The target is a PilZ domain-containing protein from Geobacteraceae.

Target sequence: MYKEKRNFARLALHAKANIHVDDEMVEAEVENLSMKGVFVTSARKMEIEDKVSVTIYHTLTPQILCDLKAKVVRVTDRGMGLQFEKTLLD

Starting antibody Fv, with heavy chain (HC) and light chain (LC) each numbered sequentially: VH: EVQLLESGGGLVQPGGSLRLSCAASGFIDIFHPMSWVRQAPGKGLEWVSTIYAVFGKTYDAESVKGRFTISRDNSKNTLYLQMNSLRAEDTAVYYCAKGKPSGKSILASRTFDPWGQGTLVTVSS VL: QSALTQPRSVSGSPGQSVTISCTGTRSDIGGSNYVSWYQQHPGKAPKVIIYDVSNRPSGVPDRFSGSKSGNTASLTISGLQAEDEADYYCSARAGSVILFGGGTKVTVL

Modelled complex:
Amino acid sequence: MYKEKRNFARLALHAKANIHVDDEMVEAEVENLSMKGVFVTSARKMEIEDKVSVTIYHTLTPQILCDLKAKVVRVTDRGMGLQFEKTLLD
Amino acid sequence: EVQLLESGGGLVQPGGSLRLSCAASGFIDIFHPMSWVRQAPGKGLEWVSTIYAVFGKTYDAESVKGRFTISRDNSKNTLYLQMNSLRAEDTAVYYCAKGKPSGKSILASRTFDPWGQGTLVTVSS
Amino acid sequence: QSALTQPRSVSGSPGQSVTISCTGTRSDIGGSNYVSWYQQHPGKAPKVIIYDVSNRPSGVPDRFSGSKSGNTASLTISGLQAEDEADYYCSARAGSVILFGGGTKVTVL
């Protein structure tokens, strides 16, 4: 895919994610994940520029895959694009 | 329980090339980082390179950047280190190691467990 | 690459306690909880004995403990035993690289 030629591959996942904003938690499903961000599908959406915490779970074990601060940068009918404040490896 | 076994070490002349392999017993998924760490005779441990297979992202020590390439064949559960332009100071036992989950997450791994037994690379004329 | 500073050697008699220091920067040690300690016997591969500053993997005796204060991490071996004679390395992350200390030889007298 074109993203694979740009320094940051996106991995298609069907992993669970929890998105925390203030006192609320939104359950979502990861559609794709890269070093710099994630797109999640969710019935509930936040607003562009909202700052959130994202926890993504491993699909096969009870372990957390990653847990990062992010900002909402895209909202669609299906879900949200989130940009990590630091890359997954930072 | 995962066990790691390195192979491919040997005697090579300066400027030469060598490819190390690390076979894993048991499955290691693409989310766990894998690394090479070396130890020159009588010296301490030196990190060489790490691969995060999930994103095809690699990090190399400055001393080997541009000369060594870490790679992984996930279908064969095997880690590789291609070493080019070898120098005398590359003489060492080379260990492969698996990342152990650290802190809250697998991708935050900063700890090596397990390690292989090591394979000796000697660069000498 | 930034070095983590360890003493070259420490020694103790059986039953005593020894402590090995590992000093780095704020970014490497002080502000991080990703410090590990490895034990290496002669001719053997390293083995992790402490990770995340103070956690022991299963199978590591409870006489091994880790701690951190400021920019210095510490490994303490209480109730020193002959089999504890080995080299010990601390490890931390600095950005995209992995750091090791220079190693400390523990001698049991």

All structures and binding outcomes here are predictions from modeled interfaces, not measurements.

Problem: The first variant changes S to A at HC position 102, a CDR-H3 residue with no steady target contact. How does it compare with the starting design?

Solution: It ranks about the same. Alanine makes no steady contact either, so the hydroxyl seems dispensable. The starting sequence remains the working design.

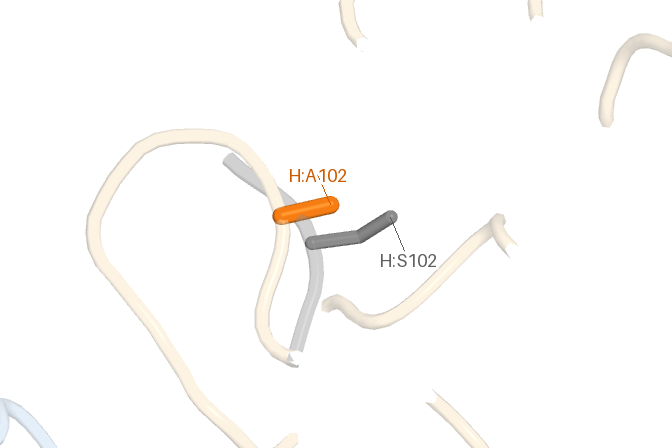
S to A at HC position 102, with no target residue near enough to draw; close-ups show old side chains gray, new ones orange and target residues blue. Throughout, dashed lines are the polar contacts of just the one model drawn; only those that persist from model to model count as bonds in the text.

Problem: HC Y52, in CDR-H2, packs against target L89. What follows from Y to F at this position?

Solution: The variant ranks better and becomes the working design. HC F52 keeps the contact, while HC P101 gains target Q63 and HC L107 gains target L89. A ring without a hydroxyl probably suits the nonpolar leucine better.

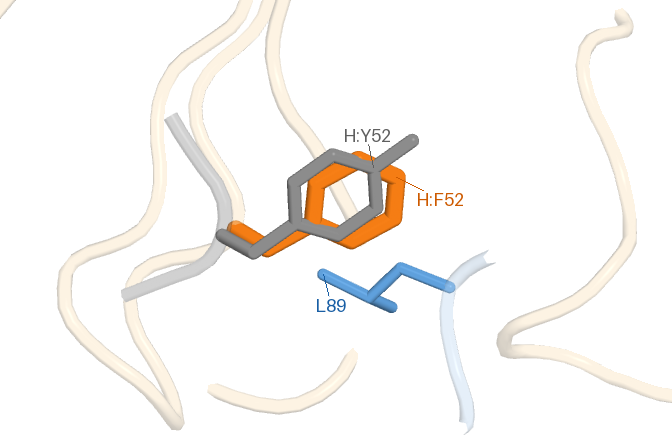
Y to F at HC position 52, with target L89.

Problem: HC F52 rests on target L89. How does F to W fare here?

Solution: It ranks worse. Tryptophan reaches target M35 as well as L89, but the pose shifts. Despite new hydrogen bonds to the target backbone, HC K57 and L107 lose target L89, and HC P101 loses target Q63. In these surroundings, the larger ring may displace its neighbors.

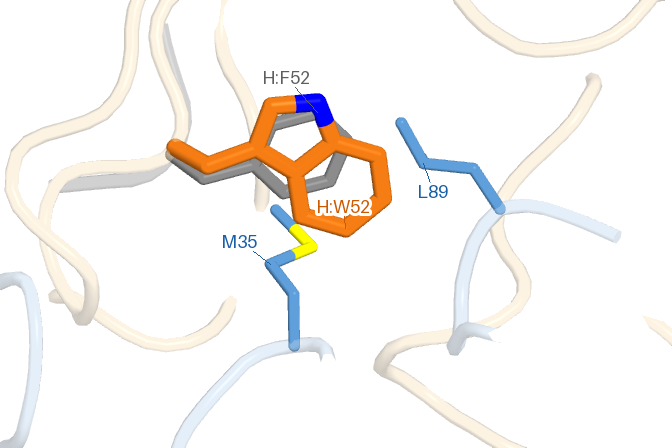
F to W at HC position 52, overlaid, with target M35 and L89.

Problem: A variant combines K to E at HC position 57, K to E at HC position 104 and R to L at HC position 110. HC K57 lies against target M35 and L89, HC K104 grazes target I64, and HC R110 hydrogen-bonds to the target's L89 backbone. What happens?

Solution: The ranking is worse, and the pose moves. HC E57 meets target F8 instead, HC E104 still grazes target I64, and HC L110 only brushes target L89. Losing positive charge near the target's D67 and D90 may hurt, though no edit is isolated.

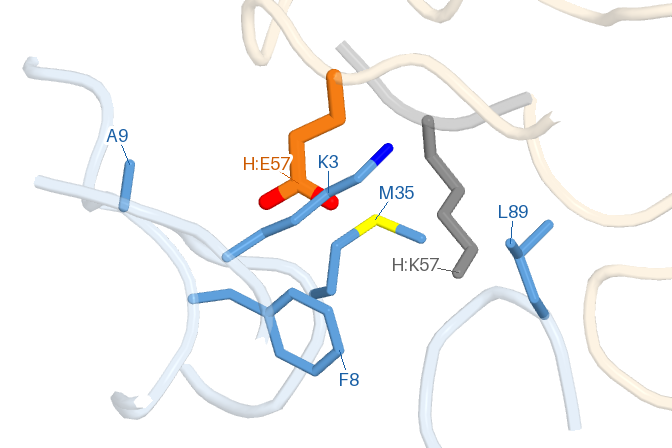
K to E at HC position 57, with target F8, M35 and L89.

Problem: HC I106, in CDR-H3, packs against target H58, Q63 and L65 and forms a backbone hydrogen bond with target I64. What does I to G do?

Solution: This variant ranks worse. Glycine merely brushes target L65, and HC L107 loses target L89. The branched side chain probably both supplies packing and steadies the backbone pairing.

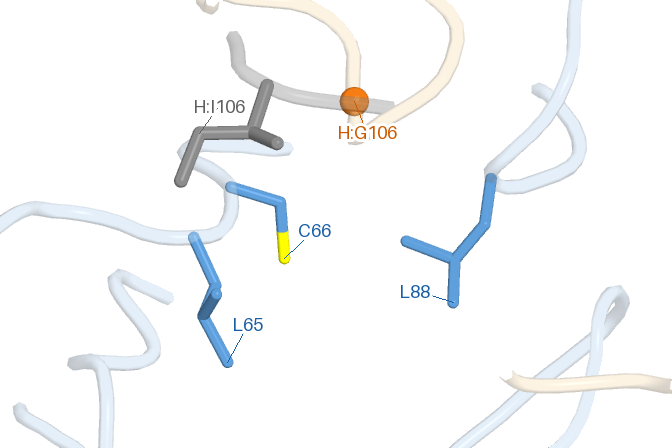
I to G at HC position 106, overlaid, with target L65, C66 and L88.

Problem: HC F31, in CDR-H1, contacts target L11, L13, H58 and L65, while HC K57 contacts target M35 and L89. How does F to T at HC position 31 fare with K to N at HC position 57?

Solution: The pair ranks far worse, with no reliable pose. Shorter polar side chains likely cover these mostly nonpolar patches poorly, but either edit could be responsible.

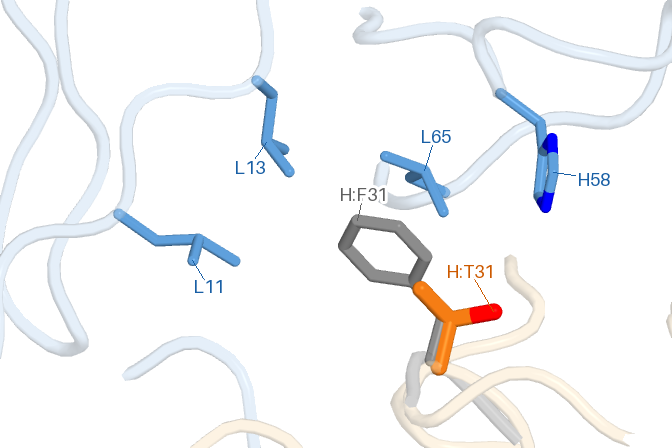
F to T at HC position 31, with target L11, L13, H58 and L65.

Problem: Consider D to L at HC position 29, Y to L at HC position 59 and L to V at HC position 107. HC D29 hydrogen-bonds to target H58, and HC Y59 skims target M35, L89 and D90. HC L107 pairs with the target's L65 backbone and packs against its L65, L88 and L89. Where does this variant rank?

Solution: It ranks far worse and cannot be placed confidently. Leucine cannot replace aspartate's hydrogen bond, and valine has less reach than leucine; either loss could contribute.

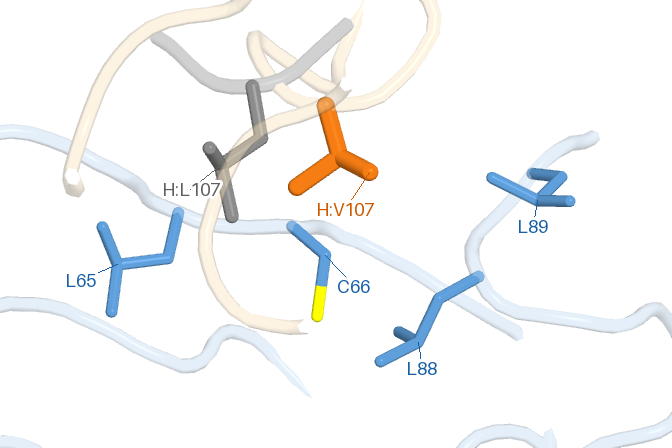
L to V at HC position 107, with target L65, C66, L88 and L89.

Problem: HC S105 sits against target I64 and C66. What is the effect of S to N?

Solution: The result ranks worse. Asparagine keeps target C66 and hydrogen-bonds to the target's L88 backbone, and HC K104 gains a backbone bond to target D67. However, the pose shifts, and HC I106 loses target H58 and its backbone bond to target I64. A larger residue here probably disturbs the loop's alignment.

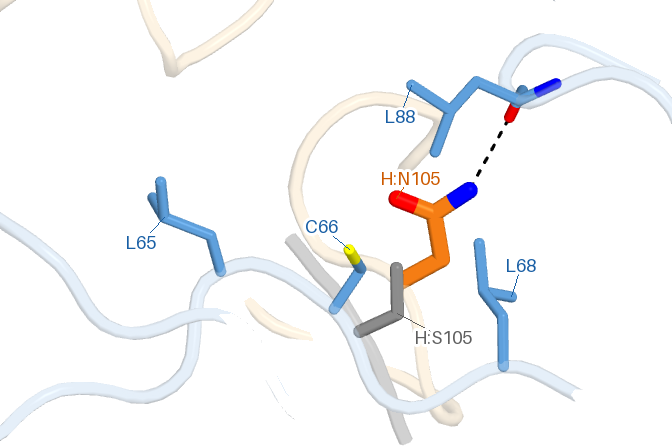
S to N at HC position 105, overlaid, with target L65, C66 and L88.

Problem: The edits are D to Q at HC position 29, H to Y at HC position 32 and L to M at HC position 107. HC D29 bonds to target H58, which HC H32 grazes, and HC L107 lies against target L65, L88 and L89. What is the outcome?

Solution: No dependable pose emerges, and the variant ranks far worse. It alters the same H58 and leucine sites on the target as the earlier edits at HC positions 29 and 107, suggesting that at least one is sensitive.

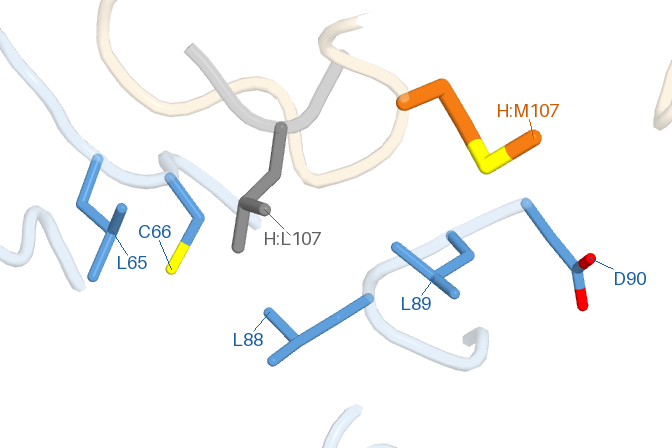
L to M at HC position 107, overlaid, with target L65, L88 and L89.

Problem: A variant carries F to S at HC position 55, K to Q at HC position 57 and R to T at LC position 93. HC F55 covers target L33, S34, M35 and L88, and HC K57 touches target M35 and L89. LC R93, in CDR-L3, hydrogen-bonds to the backbone of target L89 and D90. How does it fare?

Solution: It ranks worse, in a shifted pose. HC S55 bonds to the target's L33 backbone, HC Q57 keeps only target M35, and LC T93 makes no steady contact. The new polar bond apparently cannot offset the combined losses.

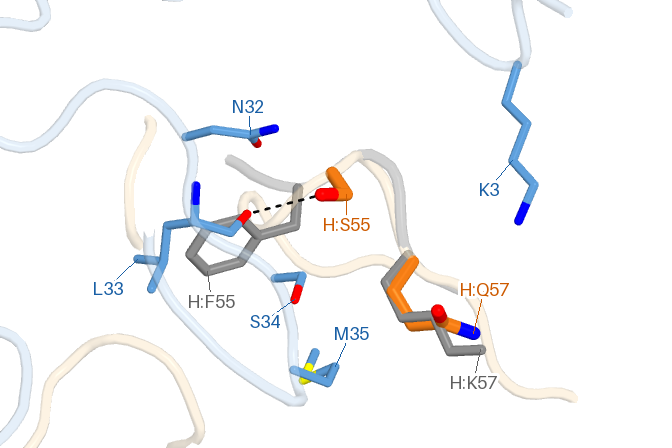
F to S at HC position 55 and K to Q at HC position 57, overlaid, with target L33, S34 and M35.

Problem: HC F52 contacts target L89, and HC S105 contacts target I64 and C66. What comes of F to H at HC position 52 with S to T at HC position 105?

Solution: Together they rank far worse, leaving the pose uncertain. Histidine puts polarity beside a leucine, and threonine adds a branch where space may be limited. Their effects cannot be separated.

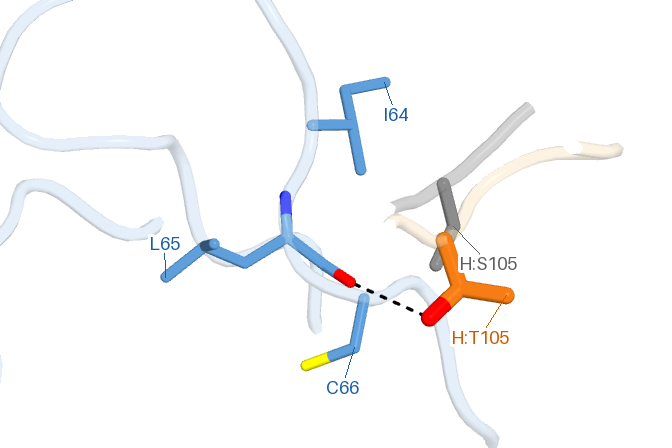
S to T at HC position 105, with target I64, L65 and C66.

Problem: HC F55, in CDR-H2, nestles against target L33, S34, M35 and L88. How does F to Y rank?

Solution: It ranks far worse, with no trustworthy pose. The only addition is a hydroxyl, so this largely nonpolar site probably lacks room or a hydrogen-bond partner at the ring's tip.

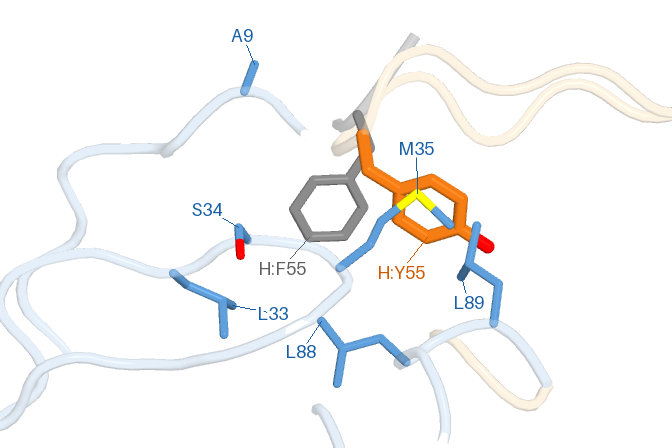
F to Y at HC position 55, overlaid, with target L33, S34, M35 and L88.

Problem: HC S105 touches target I64 and C66, while HC A108 has no steady contact. What do S to G at HC position 105 and A to Q at HC position 108 do together?

Solution: The variant ranks better, and both edits enter the working design. HC G105 only skims the target, but HC Q108 packs against target C66 and hydrogen-bonds to the target's D67 backbone, as HC K104 now does too. HC I106 loses target H58, and HC L107 loses target L89. Glycine may let the loop settle while glutamine extends its contact with the strand, though neither is tested alone.

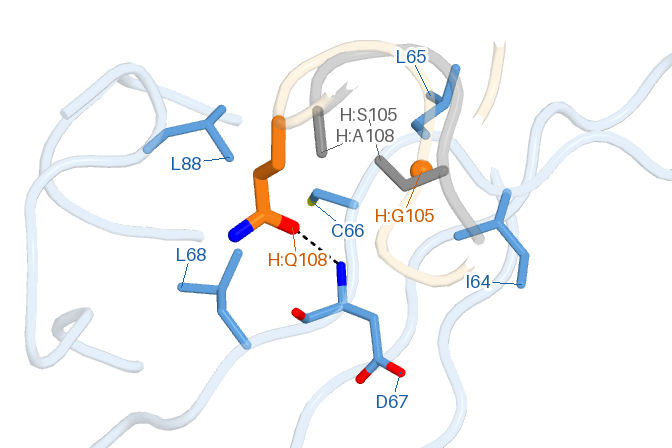
S to G at HC position 105 and A to Q at HC position 108, with target I64, C66 and D67.

Problem: HC K57 meets target M35 and L89, and HC L107 meets target L65 through both side chain and backbone. How does K to Q at HC position 57 fare with L to G at HC position 107?

Solution: The ranking is far worse. HC Q57 preserves its contacts, but HC G107 keeps only the backbone bond, and HC Q108 loses target C66 and D67. The missing leucine is the likelier cause, although the lost charge may contribute.

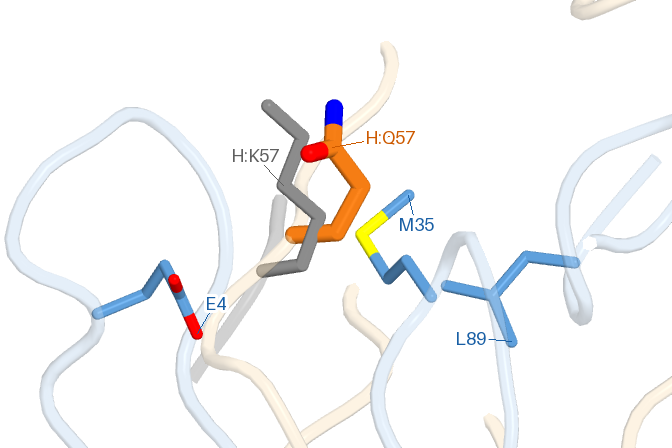
K to Q at HC position 57, with target M35 and L89.

Problem: HC K104 shares a backbone hydrogen bond with target D67, while LC I29, in CDR-L1, has no steady contact. What follows from K to L at HC position 104 and I to V at LC position 29?

Solution: The variant ranks about level, and the working design stays. Neither new residue holds a steady contact, suggesting that this bond to target D67 is dispensable.

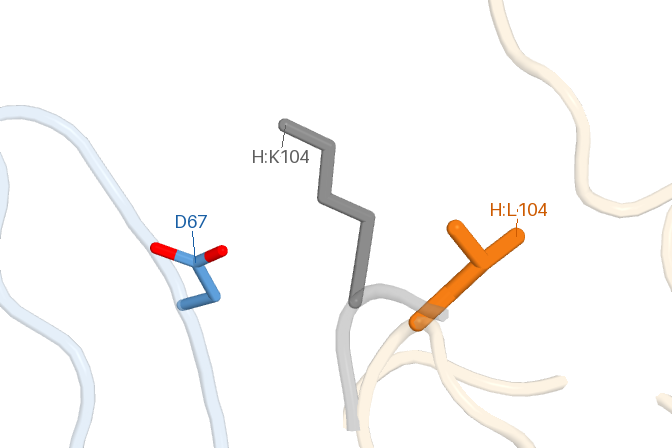
K to L at HC position 104, with target D67.

Problem: Take F to N at HC position 31, G to D at HC position 105 and R to K at LC position 93. HC F31 contacts target L13, H58 and L65, HC G105 skims target I64 to C66, and LC R93 bonds to the backbone of target L89 and D90. What results?

Solution: This combination ranks far worse. HC N31 hydrogen-bonds to target H58, HC D105 presses against target I64 and C66, and LC K93 keeps the bond to target D90. The pose shifts, taking HC F55 off target L33, L88 and L89. Lost aromatic packing and crowding at HC position 105 are both plausible causes.

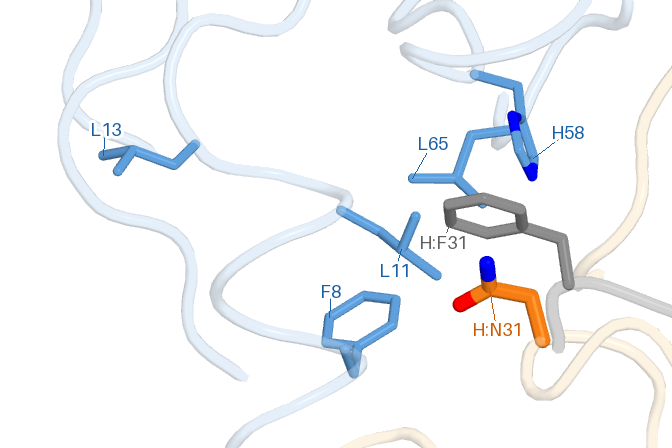
F to N at HC position 31, with target L13, H58 and L65.

Problem: HC I106 packs against target Q63 and L65, and HC Q108 engages target C66 and D67. How does I to L at HC position 106 fare with Q to G at HC position 108?

Solution: The pair ranks worse. HC L106 retains backbone bonds to target I64 and L65 but loses the packing, and HC G108 only grazes target L65. Backbone pairing seems to need support from well-fitting side chains.

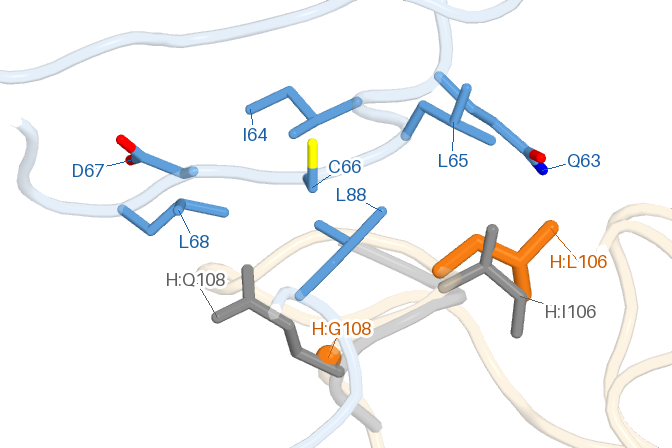
I to L at HC position 106 and Q to G at HC position 108, with target Q63, L65, C66 and D67.

Problem: A variant joins P to A at HC position 33, F to W at HC position 52 and R to K at LC position 93. HC P33 has no steady contact, HC F52 rests on target L89, and LC R93 bonds to the backbone of target L89 and D90. Where does it rank?

Solution: It ranks better and becomes the working design. HC W52 packs against target L89, HC A33 makes no steady contact, and LC K93 only brushes target D90. HC I106 regains target H58 and HC L107 regains target L89, while HC F31 loses target H58. Tryptophan alone ranked worse earlier, so the accompanying edits or the altered CDR-H3 may accommodate it; the contacts do not settle which.

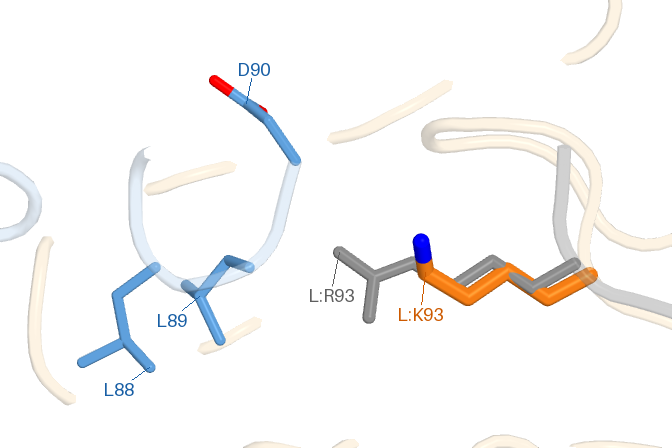
R to K at LC position 93, with target L88, L89 and D90.

This variant is the best overall, ranking far better than the start, with a moderately confident predicted interface. It carries P to A at HC position 33, Y to W at 52, S to G at 105 and A to Q at 108, plus R to K at LC position 93.

Final sequence: VH: EVQLLESGGGLVQPGGSLRLSCAASGFIDIFHAMSWVRQAPGKGLEWVSTIWAVFGKTYDAESVKGRFTISRDNSKNTLYLQMNSLRAEDTAVYYCAKGKPSGKGILQSRTFDPWGQGTLVTVSS VL: QSALTQPRSVSGSPGQSVTISCTGTRSDIGGSNYVSWYQQHPGKAPKVIIYDVSNRPSGVPDRFSGSKSGNTASLTISGLQAEDEADYYCSAKAGSVILFGGGTKVTVL

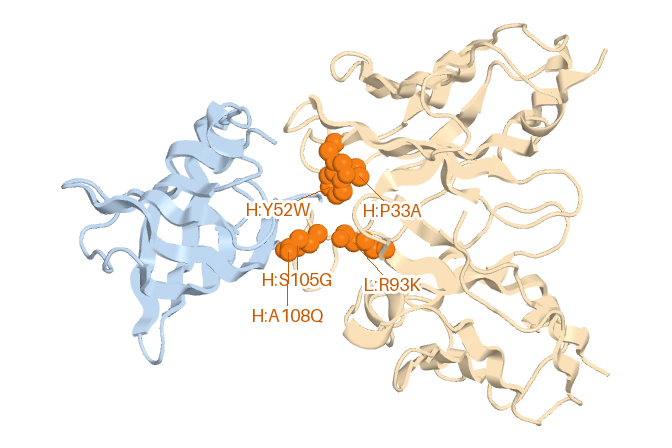
The final complex, with the target pale blue, the binder pale orange and side chains that differ from the start as orange spheres.

The predictions favor nonpolar side chains on the target's nonpolar patches: HC F31 on target L11, L13 and L65, and HC F55 on target L33 to M35, L88 and L89. HC position 52 also covers target L89, with phenylalanine or, in suitable surroundings, tryptophan. CDR-H3 pairs with the target backbone at I64 and L65, supported by HC I106 and L107, a small residue at HC position 105, and HC Q108 reaching target C66 and D67.

HC D29, bonded to target H58, and HC K57, against target M35 and L89, appear worth keeping, though neither is edited alone. HC positions 102 and 104 look more tolerant. The predictions argue against a ring hydroxyl at HC position 52 or 55, added bulk at HC position 105, and trading nonpolar packing for isolated hydrogen bonds.